# Side-chain substitutions in a minibinder against a Leptospira STAS domain protein

The starting design was a helical minibinder of 82 residues, modelled against a STAS domain-containing protein from Leptospira. All structures and effects on binding described here were computed, and however reasonable they appear, none was measured.

Target sequence: MAKLELQGKQGTVRFDNQLLDGYEKVFDEISDYASRGQFQNLILDLTSTRKITSSGVAKLLTLKNLMDHFGVKLEVMNLHPPLLDVLKKFKVDVMLKIRS

Starting binder sequence: GPTEKEIKKGAMALDVKRMLLNVTEDNPELFKEVEKVSVFDLKSLEKLTKKVLKKVEEDIKEDDKKFLFEILKTKFNEMVKQ

The binder met the target mainly through helices 1 and 4. On helix 1, I7 lay against target H69, the A11 backbone and D15 hydrogen-bonded to target N65, and R18 and M19 rested on target M95. Binder N22 hydrogen-bonded to the backbone of target F90, and E25, in the following loop, formed a salt bridge with target K91.

On helix 4, D64 paired with target K89 and, along with binder F67 and L68, touched target F90. Binder F67 and I71 covered target S54 and V57, while T74 and K75 lay over target A58. K75 also hydrogen-bonded to target T62. Each mutant was made from, and compared with, the best design so far.

## D15M/D64M/F67M

The mutant D15M/D64M/F67M ranked worse than the starting design. Methionine could replace neither the hydrogen bond from D15 to target N65 nor the salt bridge from D64 to target K89, and it lacked the ring of F67. No reliable pose emerged, so the new contacts were unknown.

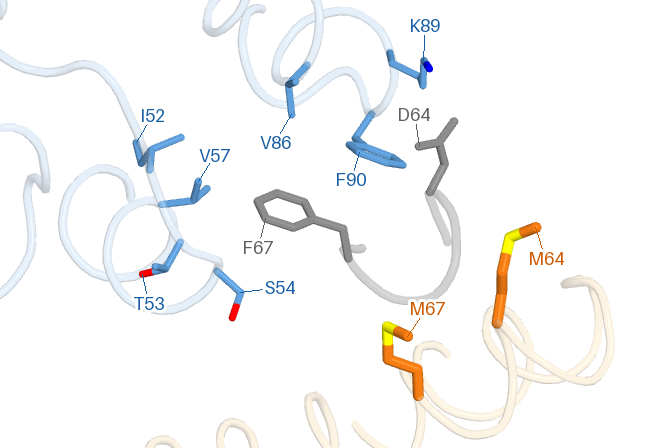
Binder F67M and D64M, overlaid on the earlier pose near target V57, K89 and F90, with old side chains gray, new ones orange and target residues blue. Dashes in these pictures mark polar contacts in a single prediction; a bond that most other predictions lack is treated as absent in the text.

## R18E/F67I/I71L

With R18E/F67I/I71L, the design was less likely to bind, by the model. The substitutions reversed a charge beside target M95 and reshaped both side chains covering target S54 and V57. The binder could not be placed with confidence, which left the cause unresolved.

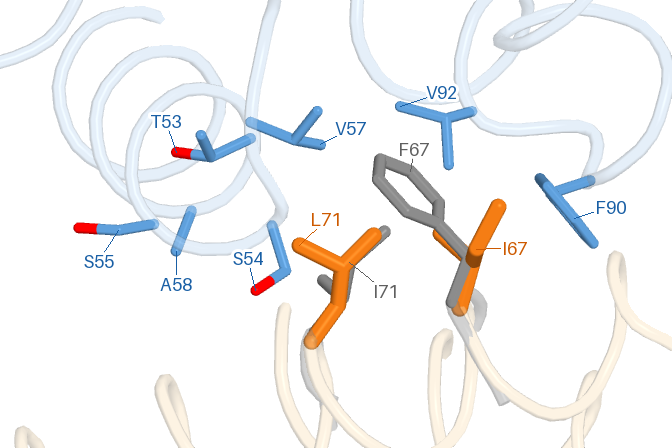
Binder F67I and I71L, overlaid on the earlier pose near target S54, V57 and F90.

## K65F/K75F

K65F/K75F was expected to enhance affinity greatly, and both substitutions were carried forward. Binder position 75 gave up its hydrogen bond to target T62, but the ring stayed on target A58 and reached L61. On helix 1, M12 and D15 gained contacts with target T62, and R18 hydrogen-bonded to target N65. Binder position 65 made no lasting contact before or after, so nonpolar burial by F75 was the likelier explanation, although this mutant did not separate the two.

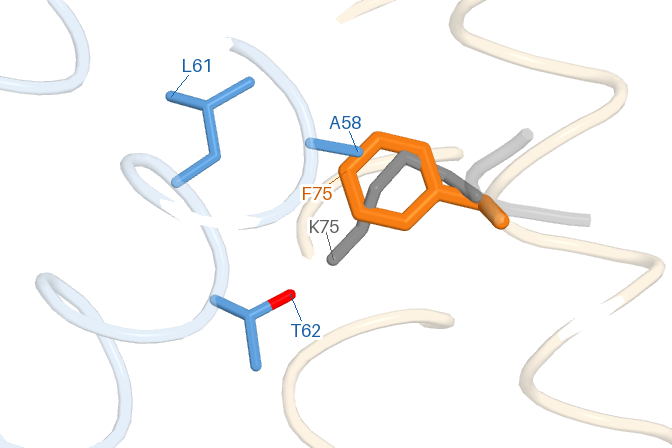
Binder K75F beside target A58, L61 and T62.

## M12R

Predicted affinity was far lower with M12R alone. Arginine lay against target T62 as methionine had, while binder A11 gained packing on target N65 and binder T74 lost target S55. These shifts explained little, but holding a charge against the target helix may have cost hydration without supplying an acidic partner.

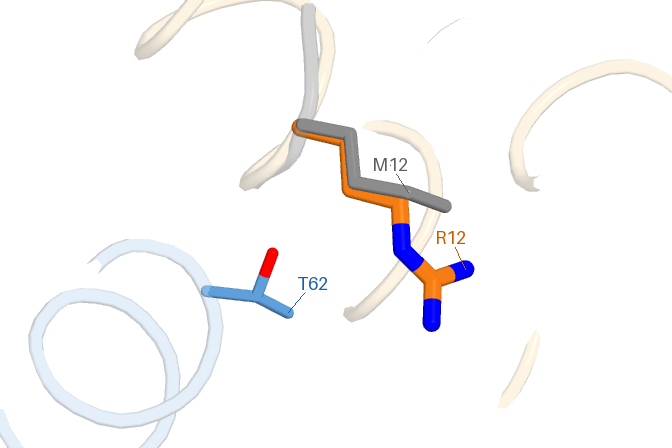
Binder M12R beside target T62.

## E70I/F75I

E70I/F75I ranked far worse than the best design so far. Binder I70 settled on target S54, which the glutamate had only grazed, but I75 scarcely reached target A58 and L61. The shorter, branched side chain apparently left the ring's space unfilled, though the loss of binder E70 could also have mattered.

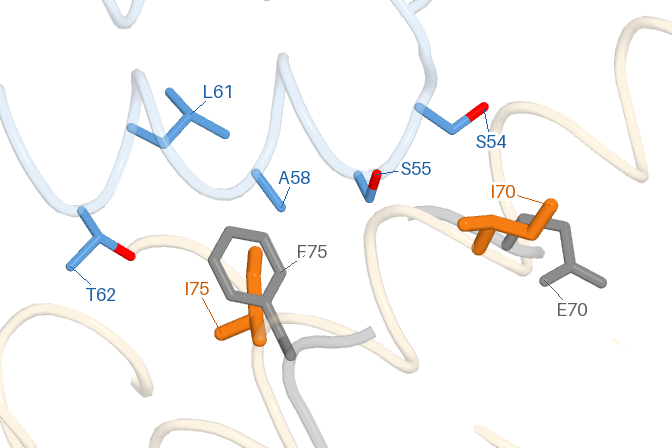
Binder F75I and E70I near target S54, A58 and L61.

## D15Q/F67I/L68K

The combination D15Q/F67I/L68K was much less likely to bind, by the model, and yielded no dependable pose. Previously, D15 had hydrogen-bonded to target T62 and N65, F67 had reached target V57 and V86, and L68 had rested on target F90. A lysine in this nonpolar cluster was a plausible liability, but its effect was not isolated.

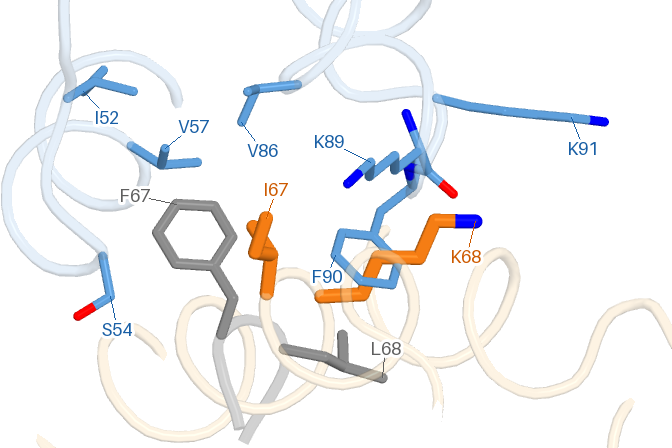
Binder F67I and L68K, overlaid on the earlier pose near target V57, V86 and F90.

## E4L

E4L gave a higher predicted affinity and was kept. The glutamate had only brushed target S31 and D32, whereas leucine packed against target S31 and F70. The gain probably came from added nonpolar contact at the start of helix 1, perhaps helped by removing a negative charge near target D32.

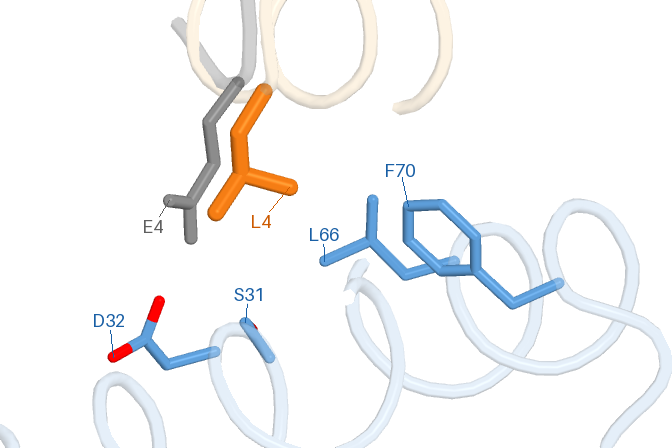
Binder E4L among target S31, D32, L66 and F70.

## R18K/M19I

R18K/M19I left predicted affinity essentially unchanged and was not adopted. Both new side chains still lay on target M95, although lysine lacked the arginine's hydrogen bond to target N65. That bond therefore seemed dispensable, unless the two conservative substitutions offset each other.

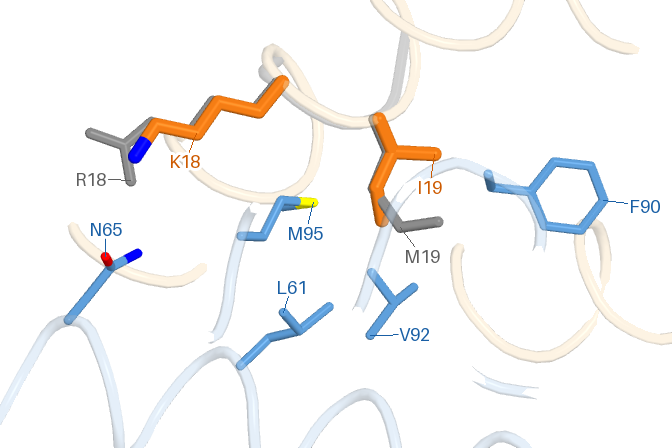
Binder M19I and R18K near target L61, N65 and M95.

## K8V/I71M

K8V/I71M was expected to reduce affinity sharply. Valine preserved contact with target L66 but forfeited the salt bridge to target D28. On helix 4, methionine kept target V57 while shifting from S54 to A58. Either the missing charge pair or the displaced packing could have been responsible.

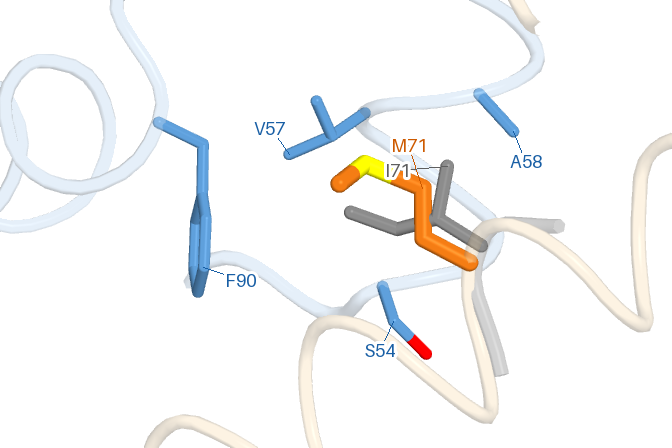
Binder I71M beside target S54, V57 and A58.

## F67I/I71L

The pair F67I/I71L ranked far worse. F67 had covered target S54, V57 and V86 and made a backbone hydrogen bond to S54, whereas isoleucine touched only target F90. L71 retained the old contacts and added target A58, which binder T74 lost. The contacts pointed mainly to the missing ring, without excluding a cost from leucine.

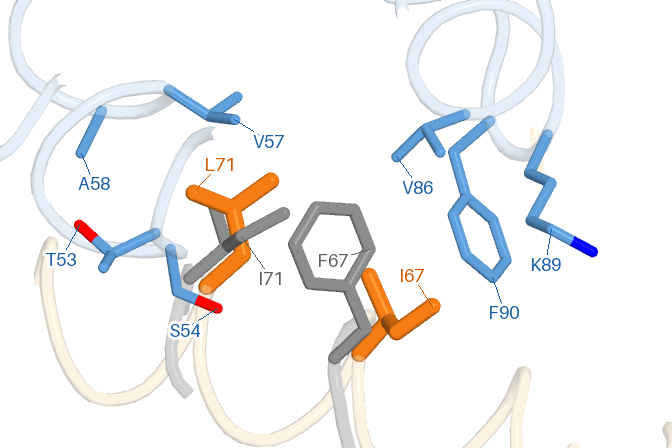
Binder F67I and I71L near target S54, V57, A58, V86 and F90.

## M12T/D15F/I71N

For M12T/D15F/I71N, predicted affinity was much lower, and the binder's placement was uncertain. The substitutions shortened the side chain on target T62, put a bulky ring where aspartate had bonded to target T62 and N65, and set a polar amide where isoleucine had covered target V57. Crowding and lost nonpolar packing were both possible causes.

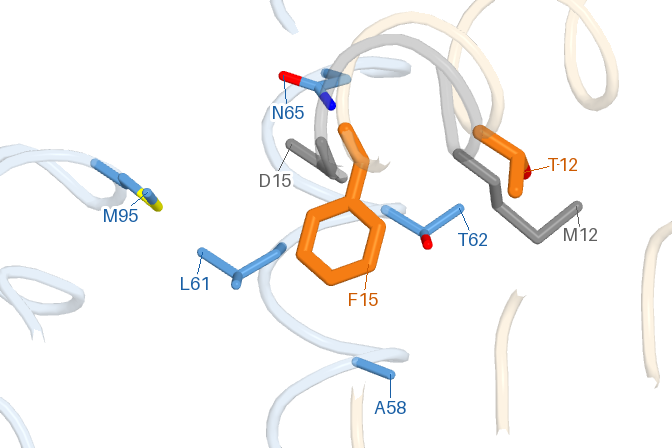
Binder D15F and M12T near target L61, T62, N65 and M95.

## F75I

On its own, F75I ranked worse. Isoleucine held target A58 but fell short of L61, and binder D15 lost target M95 while gaining a hydrogen bond to target T62. This isolated a preference for phenylalanine, probably because its ring spanned target A58 and L61. The larger drop with E70I/F75I suggested an additional cost from E70I, although that mutant lacked E4L.

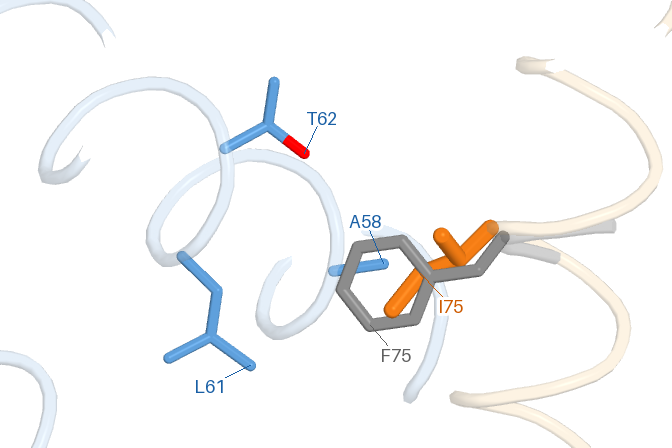
Binder F75I beside target A58, L61 and T62.

## L4V/F67V/F75M

L4V/F67V/F75M made the design far less likely to bind, by the model. V4 no longer reached target F70, V67 left target S54, V57 and V86 for F90, and M75 kept target A58 without L61. All three side chains remained hydrophobic, which suggested that size and shape mattered as well as nonpolar character.

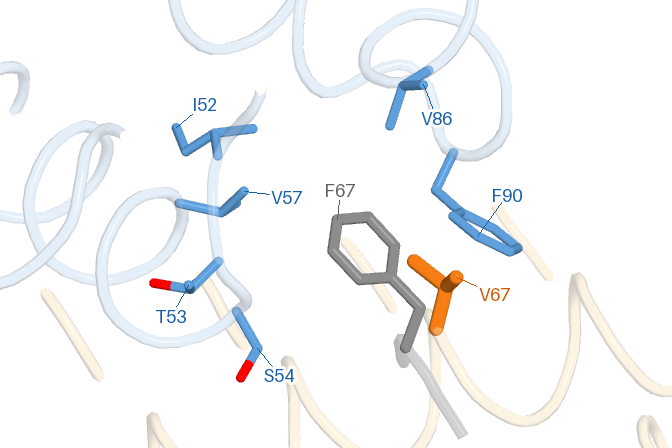
Binder F67V near target S54, V57, V86 and F90.

## D64Q/F67L

Predicted affinity was lower after D64Q/F67L. Neutral glutamine lost the salt bridge to target K89 and made only glancing contact. Leucine lay against target K89 and F90, away from S54, V57 and V86, so it seemed a poor match for the surface the ring had occupied. Either change may have contributed.

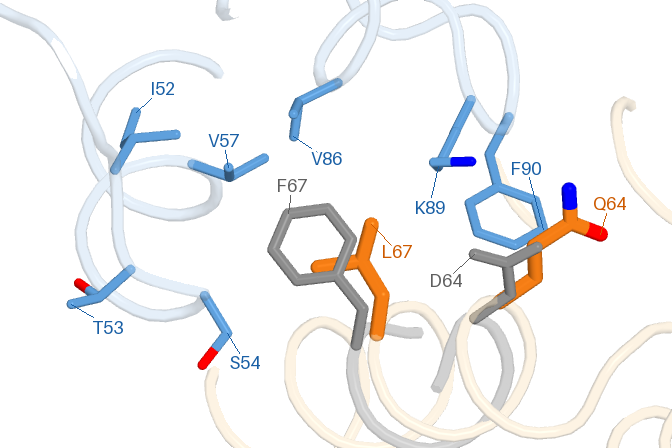
Binder F67L and D64Q near target V57, V86, K89 and F90.

## L4A/E25N/F67M

The mutant L4A/E25N/F67M was expected to reduce affinity. Alanine lost target S31 and F70, and asparagine lost the salt bridge to target K91. Methionine retained target V86 but exchanged S54 and V57 for K89 and F90. The salt bridge from binder K8 to target D28 also disappeared, so the cost could not be assigned to one site.

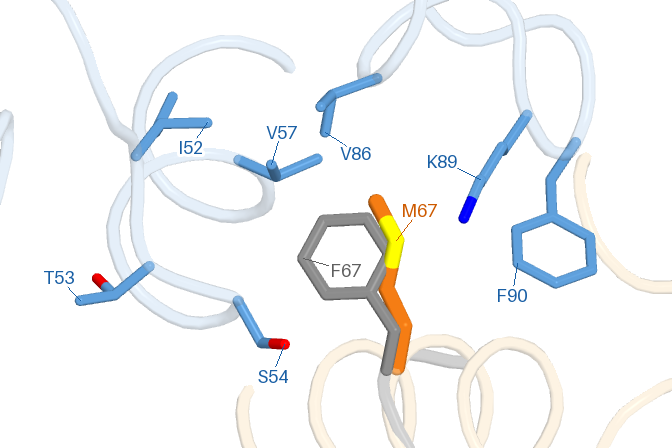
Binder F67M near target V57, V86, K89 and F90.

## A11F/N22D/E70I

A11F/N22D/E70I ranked far worse. F11 packed against target N65 and H69, D22 formed a salt bridge with target K91, and I70 met target S54. However, the backbone hydrogen bonds linking binder position 11 to target N65 and position 22 to target F90 were lost. Binder I7, M12 and D15 also came away from target F70, T62 and L61, respectively, suggesting that the large ring had disturbed the seating of helix 1.

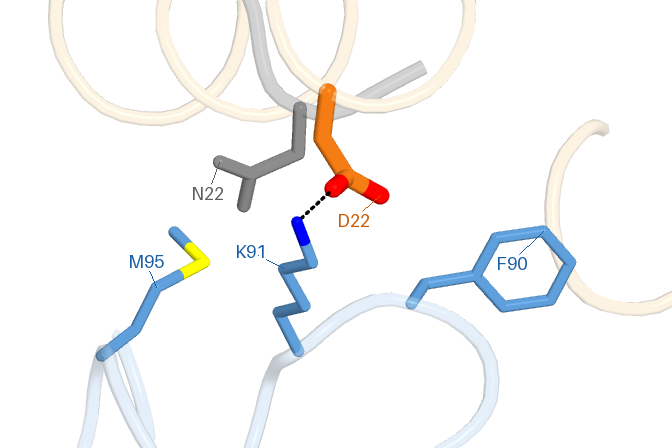
Binder N22D beside target F90, K91 and M95.

## D15A/K61S/V80A

With D15A/K61S/V80A, the design was more likely to bind, by the model, and all three substitutions were kept. A15 gave up the hydrogen bonds to target T62 and N65, and binder R18 left target M95. In exchange, binder A11 and L14 packed against target N65, and binder M19 reached target L61. Binder positions 61 and 80 had no persistent target contact in either form. A small, helix-favoring alanine at position 15 may have let helix 1 settle closer, but it was never tested alone.

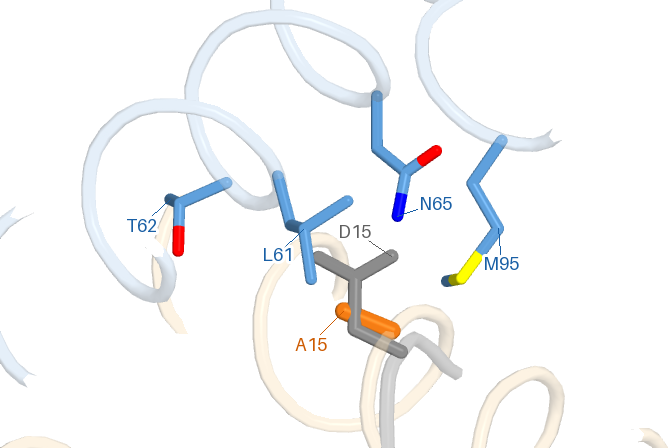
Binder D15A near target L61, T62, N65 and M95.

## E4L/D15A/K61S/K65F/K75F/V80A

The best design overall carried these six substitutions and ranked far better than the start, with a confidently predicted interface.

Its sequence was: GPTLKEIKKGAMALAVKRMLLNVTEDNPELFKEVEKVSVFDLKSLEKLTKKVLKKVEEDISEDDFKFLFEILKTFFNEMAKQ

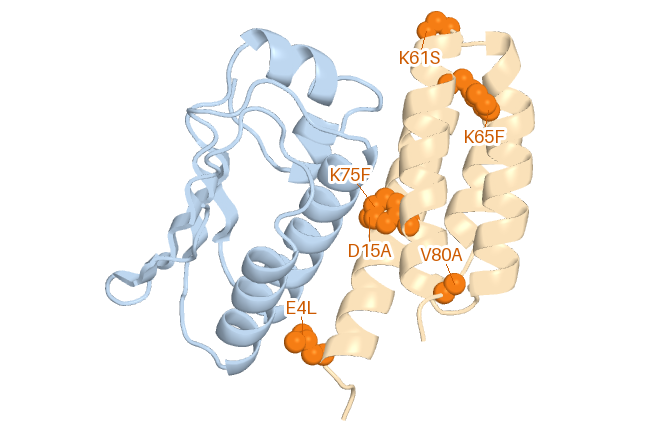
The whole final complex, with the target pale blue, the binder pale orange and side chains that differ from the start as orange spheres.

## What the predictions favored

On helix 4, the predictions favored aromatic side chains: F75 across target A58 and L61, and F67 against target S54, V57, V86 and F90. Binder L68 and I71 completed this largely nonpolar face. Every mutant that replaced F67 or I71 ranked lower, although always alongside other substitutions, whereas the advantage of F75 over isoleucine was shown directly.

On helix 1, the preferred residues were leucine at position 4, against target F70, and methionine at position 12, against target T62. Small residues appeared to suit binder positions 11 and 15, near target N65, while positions 18 and 19 tolerated conservative changes together. The best design also retained salt bridges from binder K8, E25 and D64 to target D28, K91 and K89, respectively, and the hydrogen bond from binder N22 to the backbone of target F90, though none was tested separately.

The predictions argued against aliphatic replacements for the two interface rings and against arginine at binder position 12. Less directly, they disfavored bulk at binder positions 11 and 15, isoleucine at position 70, shorter side chains at position 4, and removal of the surrounding charge pairs.